The target is an AbrB/MazE/SpoVT family DNA-binding domain-containing protein from Candidatus Lokiarchaeota archaeon.

Target sequence: MKDIVFLSVDSSGVLGFSIKQNVLDTLQLKWKELIEIEIFKEYKGQASFVLLRKIRKFGSSFGVSIPKKLVKELNFKKDESLQVDLRKPS

Starting minibinder sequence: MKRIIYVEIDKKDGELLKAFANYFENKIPELKEKVKKSLKRKIKKLKKKGEKYTIKFETIIDGKKYSVKLEIEVLENSGSWLYLLLILEEIKQ

Modelled complex:
């Protein structure tokens, strides 16, 4: 499912984004399961890369954190919008 | 074509490790056998933050030949957290 997400910082200080419940329902994914996220941002000479991440509690809903190594490497920032494609791992 | 997959692994989360294994084994058949054994042994020895291991091999997916590069780095001194970068690139002949 293609989407635009907005990066925010949760109460623990972690940068990430929420995933809408209707998206999780459509993908048949839930808390603690693995989600495949294609992020359309240039990385190592490619226009996009895949992040494989565990669905966690994020704010008052569910979402994912961006790995701290990627935050530094790609300079992800609070309130940045990202074009993504959210998929159930096959 | 080149594809990059980024993962962070918690060695203490057994269910998540199974999910990662299934994901990679479904995409790269060689990870089911000898590469898996070698990788498991090497991962057990990785403990110091910043330690790295890289493995390269070739695979065939749907009749096309691919170069696989797997980079691993220890994220903390306990050795329980790793990042894993999988780079899959089609070999043109």
């Amino acid at each position: 499912m293609k989407d635009i997400v907005f990066l925010s910082v949760d109460s623990s200080g972690v940068l990430g984004f929420s995933i809408k419940q209707n998206v999780l329902d459509t993908l048949q994914l839930k808390w603690k399961e693995l989600i495949e996220i294609e992020i359309f941002k240039e990385y190592k000479g490619q226009a996009s890369f895949v992040l494989l991440r565990k669905i966690r509690k994020f704010g008052s809903s569910f979402g994912v954190s961006i790995p701290k190594k990627l935050v530094k490497e790609l300079n992800f920032k609070k309130d940045e919008s990202l074009q993504v494609d959210l998929r159930k791992p096959s | 074509m080149k594809r990059i997959i980024y993962v962070e692994i918690d060695k203490k989360d057994g269910e998540l490790l199974k999910a990662f294994a299934n994901y990679f084994e479904n995409k790269i058949p060689e990870l089911k056998e000898k590469v898996k054994k070698s990788l498991k042994r090497k991962i057990k020895k990785l403990k110091k933050k910043g330690e790295k291991y890289t493995i390269k091999f070739e695979t065939i997916i749907d009749g096309k030949k691919y170069s696989v590069k797997l980079e691993i780095e220890v994220l903390e001194n306990s050795g329980s957290w790793l990042y894993l970068l999988l780079i899959l690139e089609e070999i043109k002949q």

Every structure and binding outcome described here comes from computational prediction, and none has been measured.

The first variant makes the swap I4D in the starting design, which serves as the reference, and the predicted consequence for complex formation is a large loss. The binder's Ile4 sits in its first strand, where its backbone hydrogen-bonds to the target's Val50 and its side chain rests against Tyr43, Lys44, Gln46 and Phe49. With aspartate there, no reliable bound arrangement emerges. A short, charged side chain is costly to remove from water, and it probably cannot replace isoleucine against those aromatic rings.

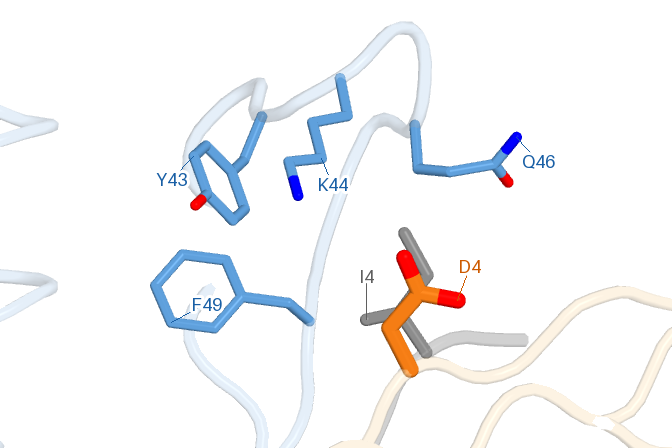
I4D beside Tyr43, Lys44, Gln46 and Phe49, with the old side chain in gray, the new one in orange and target residues in blue. Each close-up shows one of several predicted models, with close polar atoms joined by dashes; the description keeps to bonds found in a majority of the models.

With Y6R, the predicted interaction with the target suffers badly. Tyr6, further along the same binder strand, pairs its backbone with the target's Val50 and Leu52 and lays its ring against Leu51, Pro67 and Leu70. Arginine keeps the pairing and both leucine contacts, loses Pro67, and adds a hydrogen bond to the target's Tyr43 and a salt bridge to the target's Glu73. New polar bonds do not guarantee a gain: this largely hydrophobic patch seems to suit an uncharged side chain better.

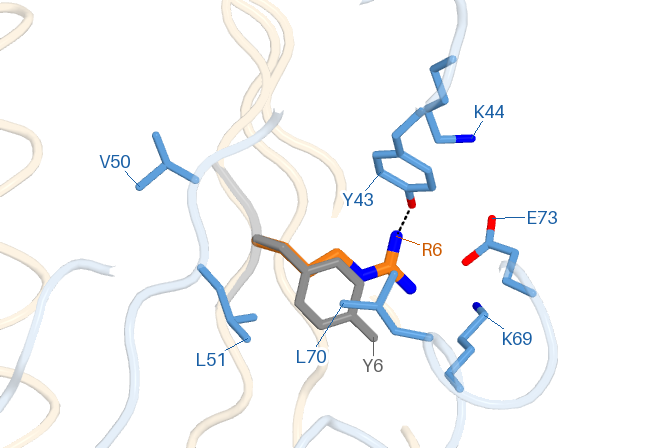
Y6R among the target's Tyr43, Lys44, Val50, Leu51, Lys69, Leu70 and Glu73.

L16W is predicted to make the binder bind much worse. Leu16, in the binder's first helix, lies against the target's Leu34 and Lys54, whereas tryptophan finds no stable contact. The whole binder shifts, and its Ile4 leaves the target's Tyr43 and Gln46 for Ser48 and Leu74. The likely explanation is that the large, rigid indole does not fit the space that leucine fills.

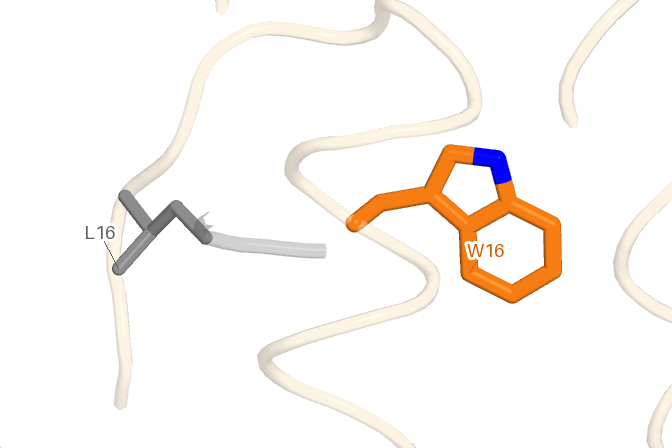
L16W, with the old binder superimposed on the new pose and no target residue near enough to show.

In the V7A+L16M variant, modelled engagement of the target intensifies. Alanine at position 7 of the binder's first strand still touches the target's Leu52, as valine does, while Met16 keeps Lys54 but lets go of Leu34. The binder's Ile5 and Phe24 also come into contact with Leu52. A smaller strand residue and a more flexible helix residue may let the binder settle around that leucine, although neither swap can be credited alone. This variant becomes the reference.

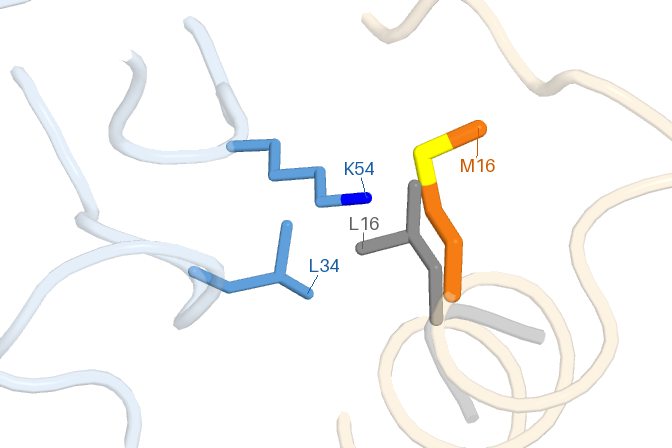
L16M with the target's Leu34 and Lys54.

For D13N+F24T, the computed consequence is a large loss in complex formation. The binder's loop residue Asp13 forms a salt bridge with the target's Lys54, which neutral asparagine only grazes. In the binder's helix, Phe24 reaches the target's Leu52, but the shorter threonine has no lasting contact. The binder's Ile4 also loses the target's Phe49, and its Phe20 loses Leu34. A charge pair and hydrophobic packing disappear together, so either swap could be responsible.

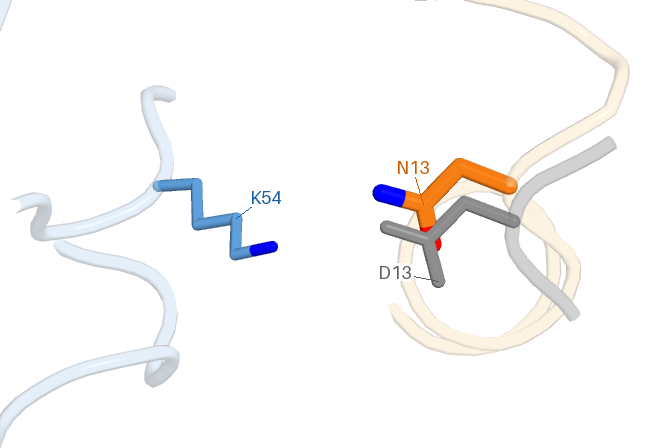
D13N next to the target's Lys54.

With I4E, the interaction is predicted to suffer. Glutamate preserves the backbone hydrogen bond to the target's Val50 but gives up isoleucine's packing against Tyr43, Lys44, Gln46 and Phe49. The binder's Tyr6 now meets Tyr43 and Phe49 and loses Pro67. Both acidic residues tried at position 4 do poorly, which suggests that strand pairing needs the support of a hydrophobic side chain here.

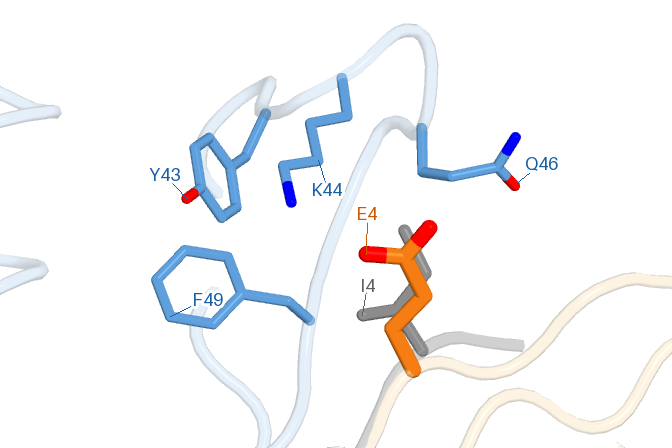
I4E with the target's Tyr43, Lys44, Gln46 and Phe49.

I5L+D13W is expected to make the binder bind far worse. The binder's strand residue Ile5 touches the target's Val50 and Leu52, while leucine reaches only Val50. Trp13 gives up the salt bridge to the target's Lys54 without settling on another partner, and the binder's Met16 loses Lys54 too. Removing the charge at position 13 again accompanies a large drop, but exchanging a beta-branched residue, well suited to a strand, for leucine may also contribute.

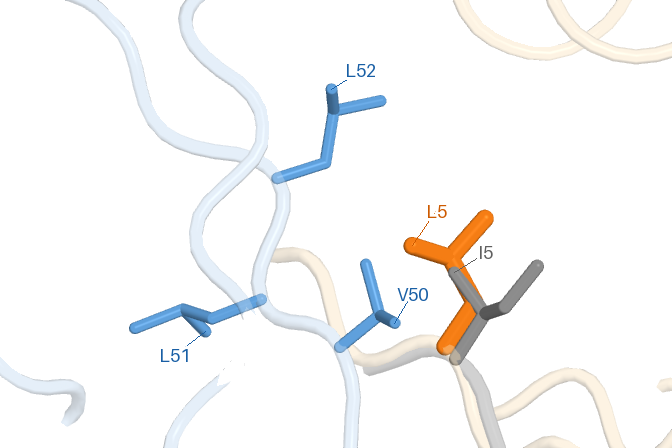
I5L alongside the target's Val50, Leu51 and Leu52.

Predicted engagement of the target by the E8I+F20M variant wanes. In the reference, the binder's strand residue Glu8 touches the target's Pro67, and isoleucine keeps that contact while adding Arg53. Met20, in the binder's helix, meets the target's Leu34 and Leu52 just as phenylalanine does. The contacts therefore do not explain the decline. One possibility is the loss of a negative charge near the target's Arg53, with which Glu8 forms a salt bridge in the starting design, but the swaps are not tested separately.

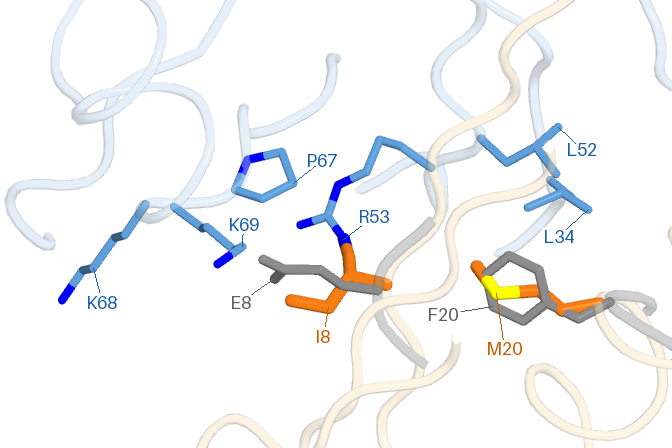
E8I+F20M with the target's Leu34, Leu52, Arg53, Pro67, Lys68 and Lys69.

F24L makes essentially no difference to predicted complex formation, and the reference stands. Leucine does not hold the contact that the binder's Phe24 makes with the target's Leu52, and the binder's Phe20 loses Leu34, while its Asn26 picks up packing against Ser90. The Phe24 contact thus looks dispensable. That casts more suspicion on D13N in the earlier pair, although threonine could disturb the helix in ways that leucine does not.

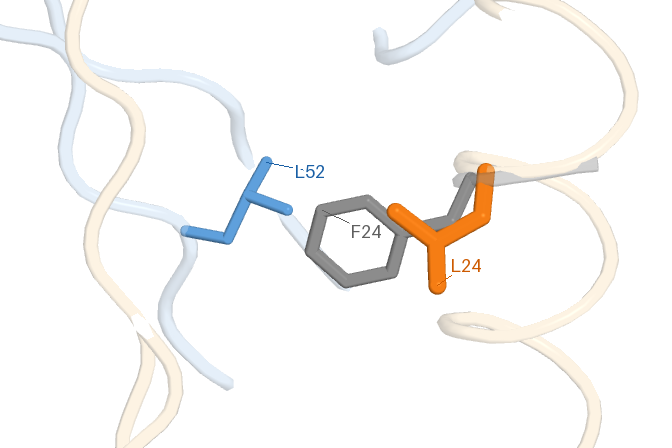
F24L near the target's Leu52.

With F20Y, the modelled interaction is about the same, so the swap is not kept. Tyrosine lies against the target's Leu34 and Leu52 as the binder's Phe20 does. The ring presumably supplies the packing in both cases, and the added hydroxyl is tolerated without finding a hydrogen-bond partner on the target.

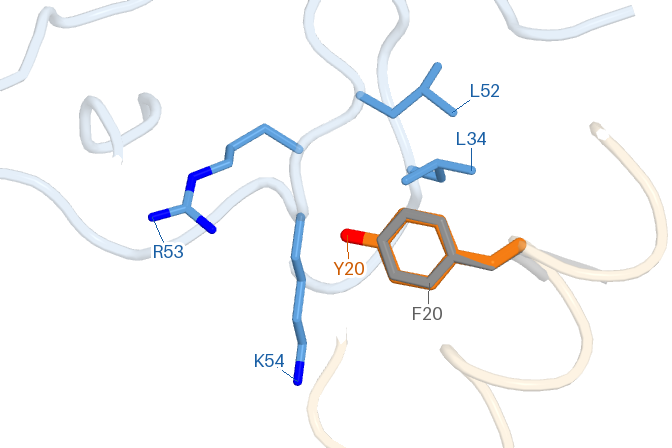
F20Y with the target's Leu34, Leu52, Arg53 and Lys54.

S80D is predicted to make the binder bind much worse. Position 80 lies in a binder loop, and neither serine nor aspartate touches the target consistently. Yet the binder's Ile5, Glu8 and Phe20 lose the target's Leu52, Pro67 and Leu34, respectively. No direct contact accounts for this, so the effect may be indirect, perhaps through the shape of the loop or its added charge.

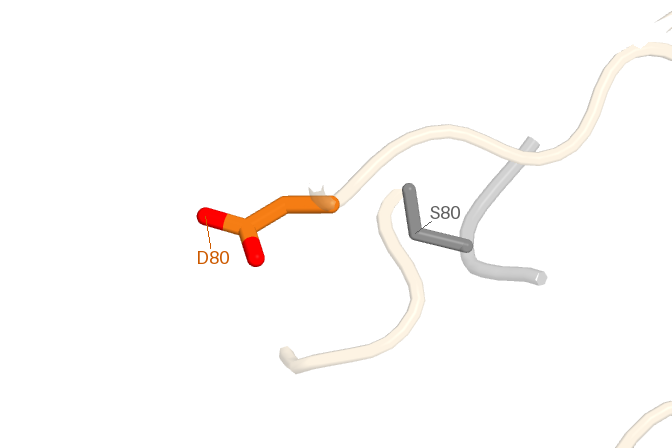
S80D, with the old binder overlaid on the new pose and no target residue close enough to draw.

Computed engagement of the target by the D13A+Y83E variant falls sharply. Alanine cannot form the salt bridge between the binder's Asp13 and the target's Lys54, and glutamate removes the ring that Tyr83, in the binder's fourth strand, rests on the target's Lys69. An acid near a lysine might look attractive, but no dependable complex is predicted, so there are no new contacts to inspect. Every replacement of Asp13 has fared badly, though always in company with another swap.

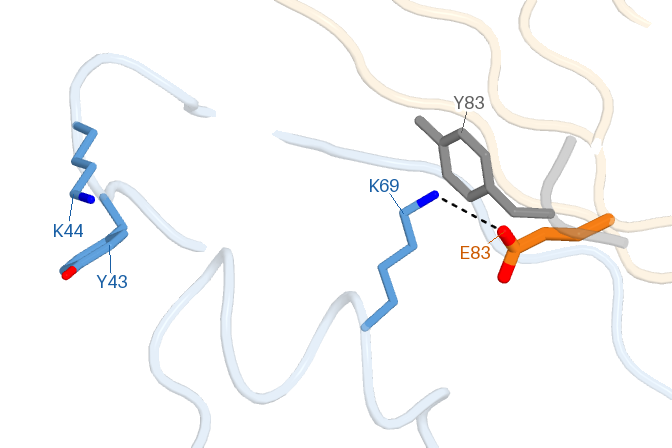
Y83E with the target's Tyr43, Lys44 and Lys69.

For Y6F, the predicted consequence for complex formation is a gain. Phenylalanine keeps the binder's backbone pairing with the target's Val50 and Leu52 and the packing on Pro67 and Leu70, and it also reaches Lys69. Elsewhere, a salt bridge forms between the binder's Lys27 and the target's Glu36, while the one between the binder's Glu73 and the target's Lys69 disappears, as does the contact of the binder's Ile5 with Leu52. Dropping the hydroxyl probably suits this hydrophobic patch, in keeping with the poor result for arginine. The variant becomes the reference.

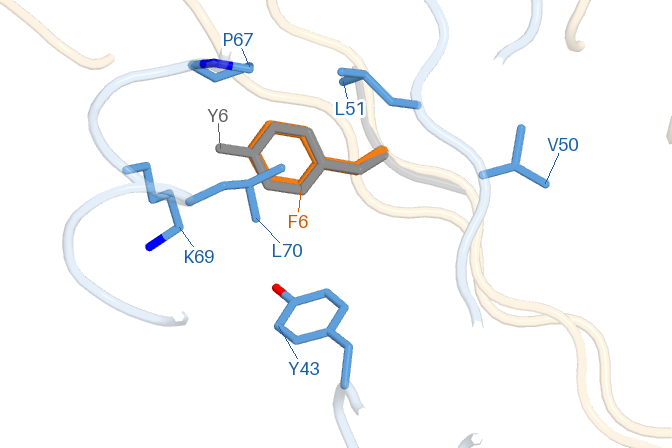
Y6F among the target's Tyr43, Val50, Leu51, Pro67, Lys69 and Leu70.

With K2N+F6V, the predicted interaction is largely unaffected, and the reference stays. Lys2, at the start of the binder's first strand, leans on the target's Gln46, which asparagine only brushes. Val6 keeps the backbone pairing and the target's Leu70, trading Pro67 and Lys69 for Leu51. Meanwhile the binder's Tyr83 reaches Pro67 and its Glu73 regains the salt bridge to Lys69, which may compensate. Position 6 apparently need not be aromatic if it stays hydrophobic, at least alongside Asn2.

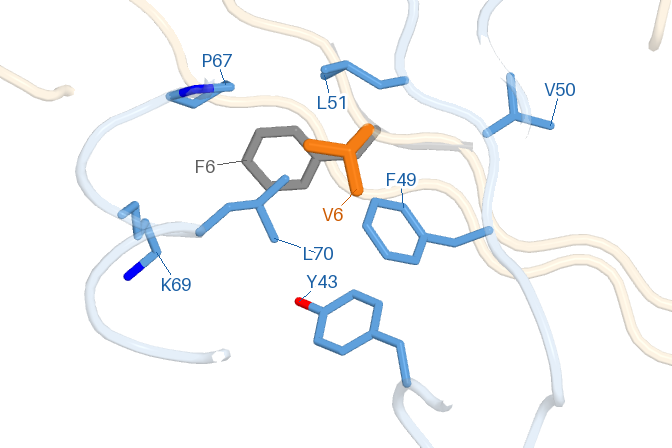
F6V with the target's Tyr43, Phe49, Val50, Leu51, Pro67, Lys69 and Leu70.

A7S is expected to make the binder bind far worse. In the reference, the binder's Ala7 only skims the target's Leu52, and serine adds a hydrogen bond to that residue's backbone. However, the binder's Phe6 loses the target's Lys69, and its Tyr23 and Lys27 lose their polar bonds to Glu36. Since both valine and alanine are accommodated here, polarity is a likelier problem than size: a hydroxyl beside the paired strands may disturb how the binder sits.

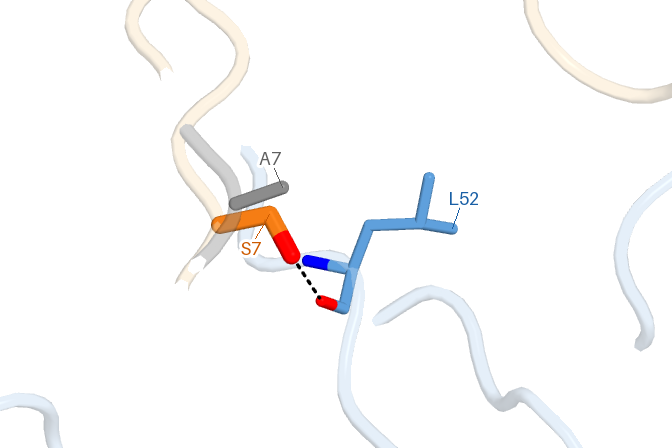
A7S beside the target's Leu52.

Modelled engagement of the target by the K2R+F20L variant strengthens. Arg2 keeps lysine's contact with the target's Gln46, and Leu20 keeps phenylalanine's contacts with Leu34 and Leu52. The binder's Ile5 and Ala7 now pack against Leu52, although its Ala19 loses Leu34, and its Tyr23 packing and Lys27 salt bridge with Glu36 are lost. The smaller leucine may let helix and strand close more snugly around Leu52, but the gain belongs to the pair of swaps. Both are carried forward.

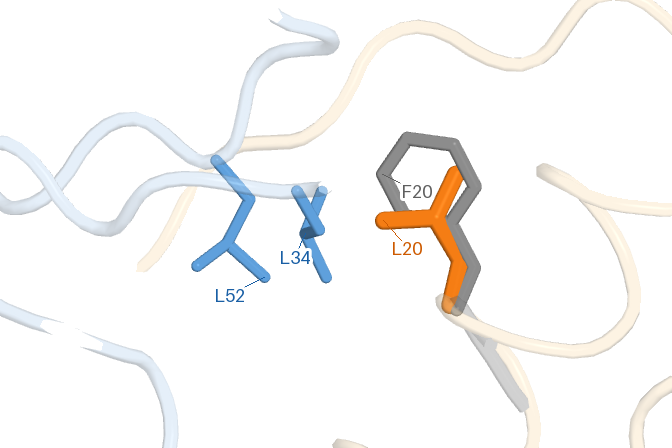
F20L with the target's Leu34 and Leu52.

This last reference is the best design overall. It carries K2R+Y6F+V7A+L16M+F20L, has a confidently modelled interface, and is predicted to bind far better than the starting design.

Final sequence: MRRIIFAEIDKKDGEMLKALANYFENKIPELKEKVKKSLKRKIKKLKKKGEKYTIKFETIIDGKKYSVKLEIEVLENSGSWLYLLLILEEIKQ

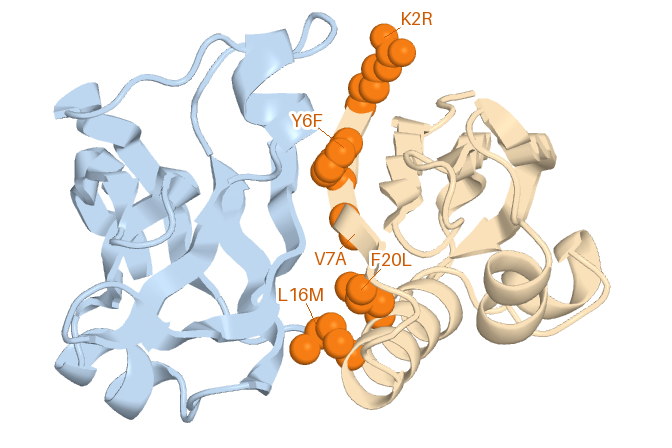
The whole final complex, with the target in pale blue, the binder in pale orange and side chains that differ from the start as orange spheres.

The predictions favor a binder strand that pairs with the target's backbone at Val50 and Leu52 and carries nonpolar side chains. That means isoleucine at position 4 against the target's Tyr43 and Phe49, a hydrophobe such as phenylalanine at 6 against Pro67 and Leu70, and isoleucine at 5 and alanine at 7 beside Leu52. From the binder's helix, they favor moderately sized hydrophobes, methionine at 16 and leucine at 20, over the target's Leu34, Leu52 and Lys54, with some latitude at 20 and 24. On evidence from paired swaps only, they also support arginine at 2, acids at 8 and 13 facing the target's Arg53 and Lys54, and tyrosine at 83 against Lys69. They disfavor charge at binder positions 4 and 6, serine at 7, a residue as bulky as tryptophan at 16, and aspartate at loop position 80. Above all, they suggest that an extra hydrogen bond or salt bridge is a poor exchange for nonpolar packing along this strand.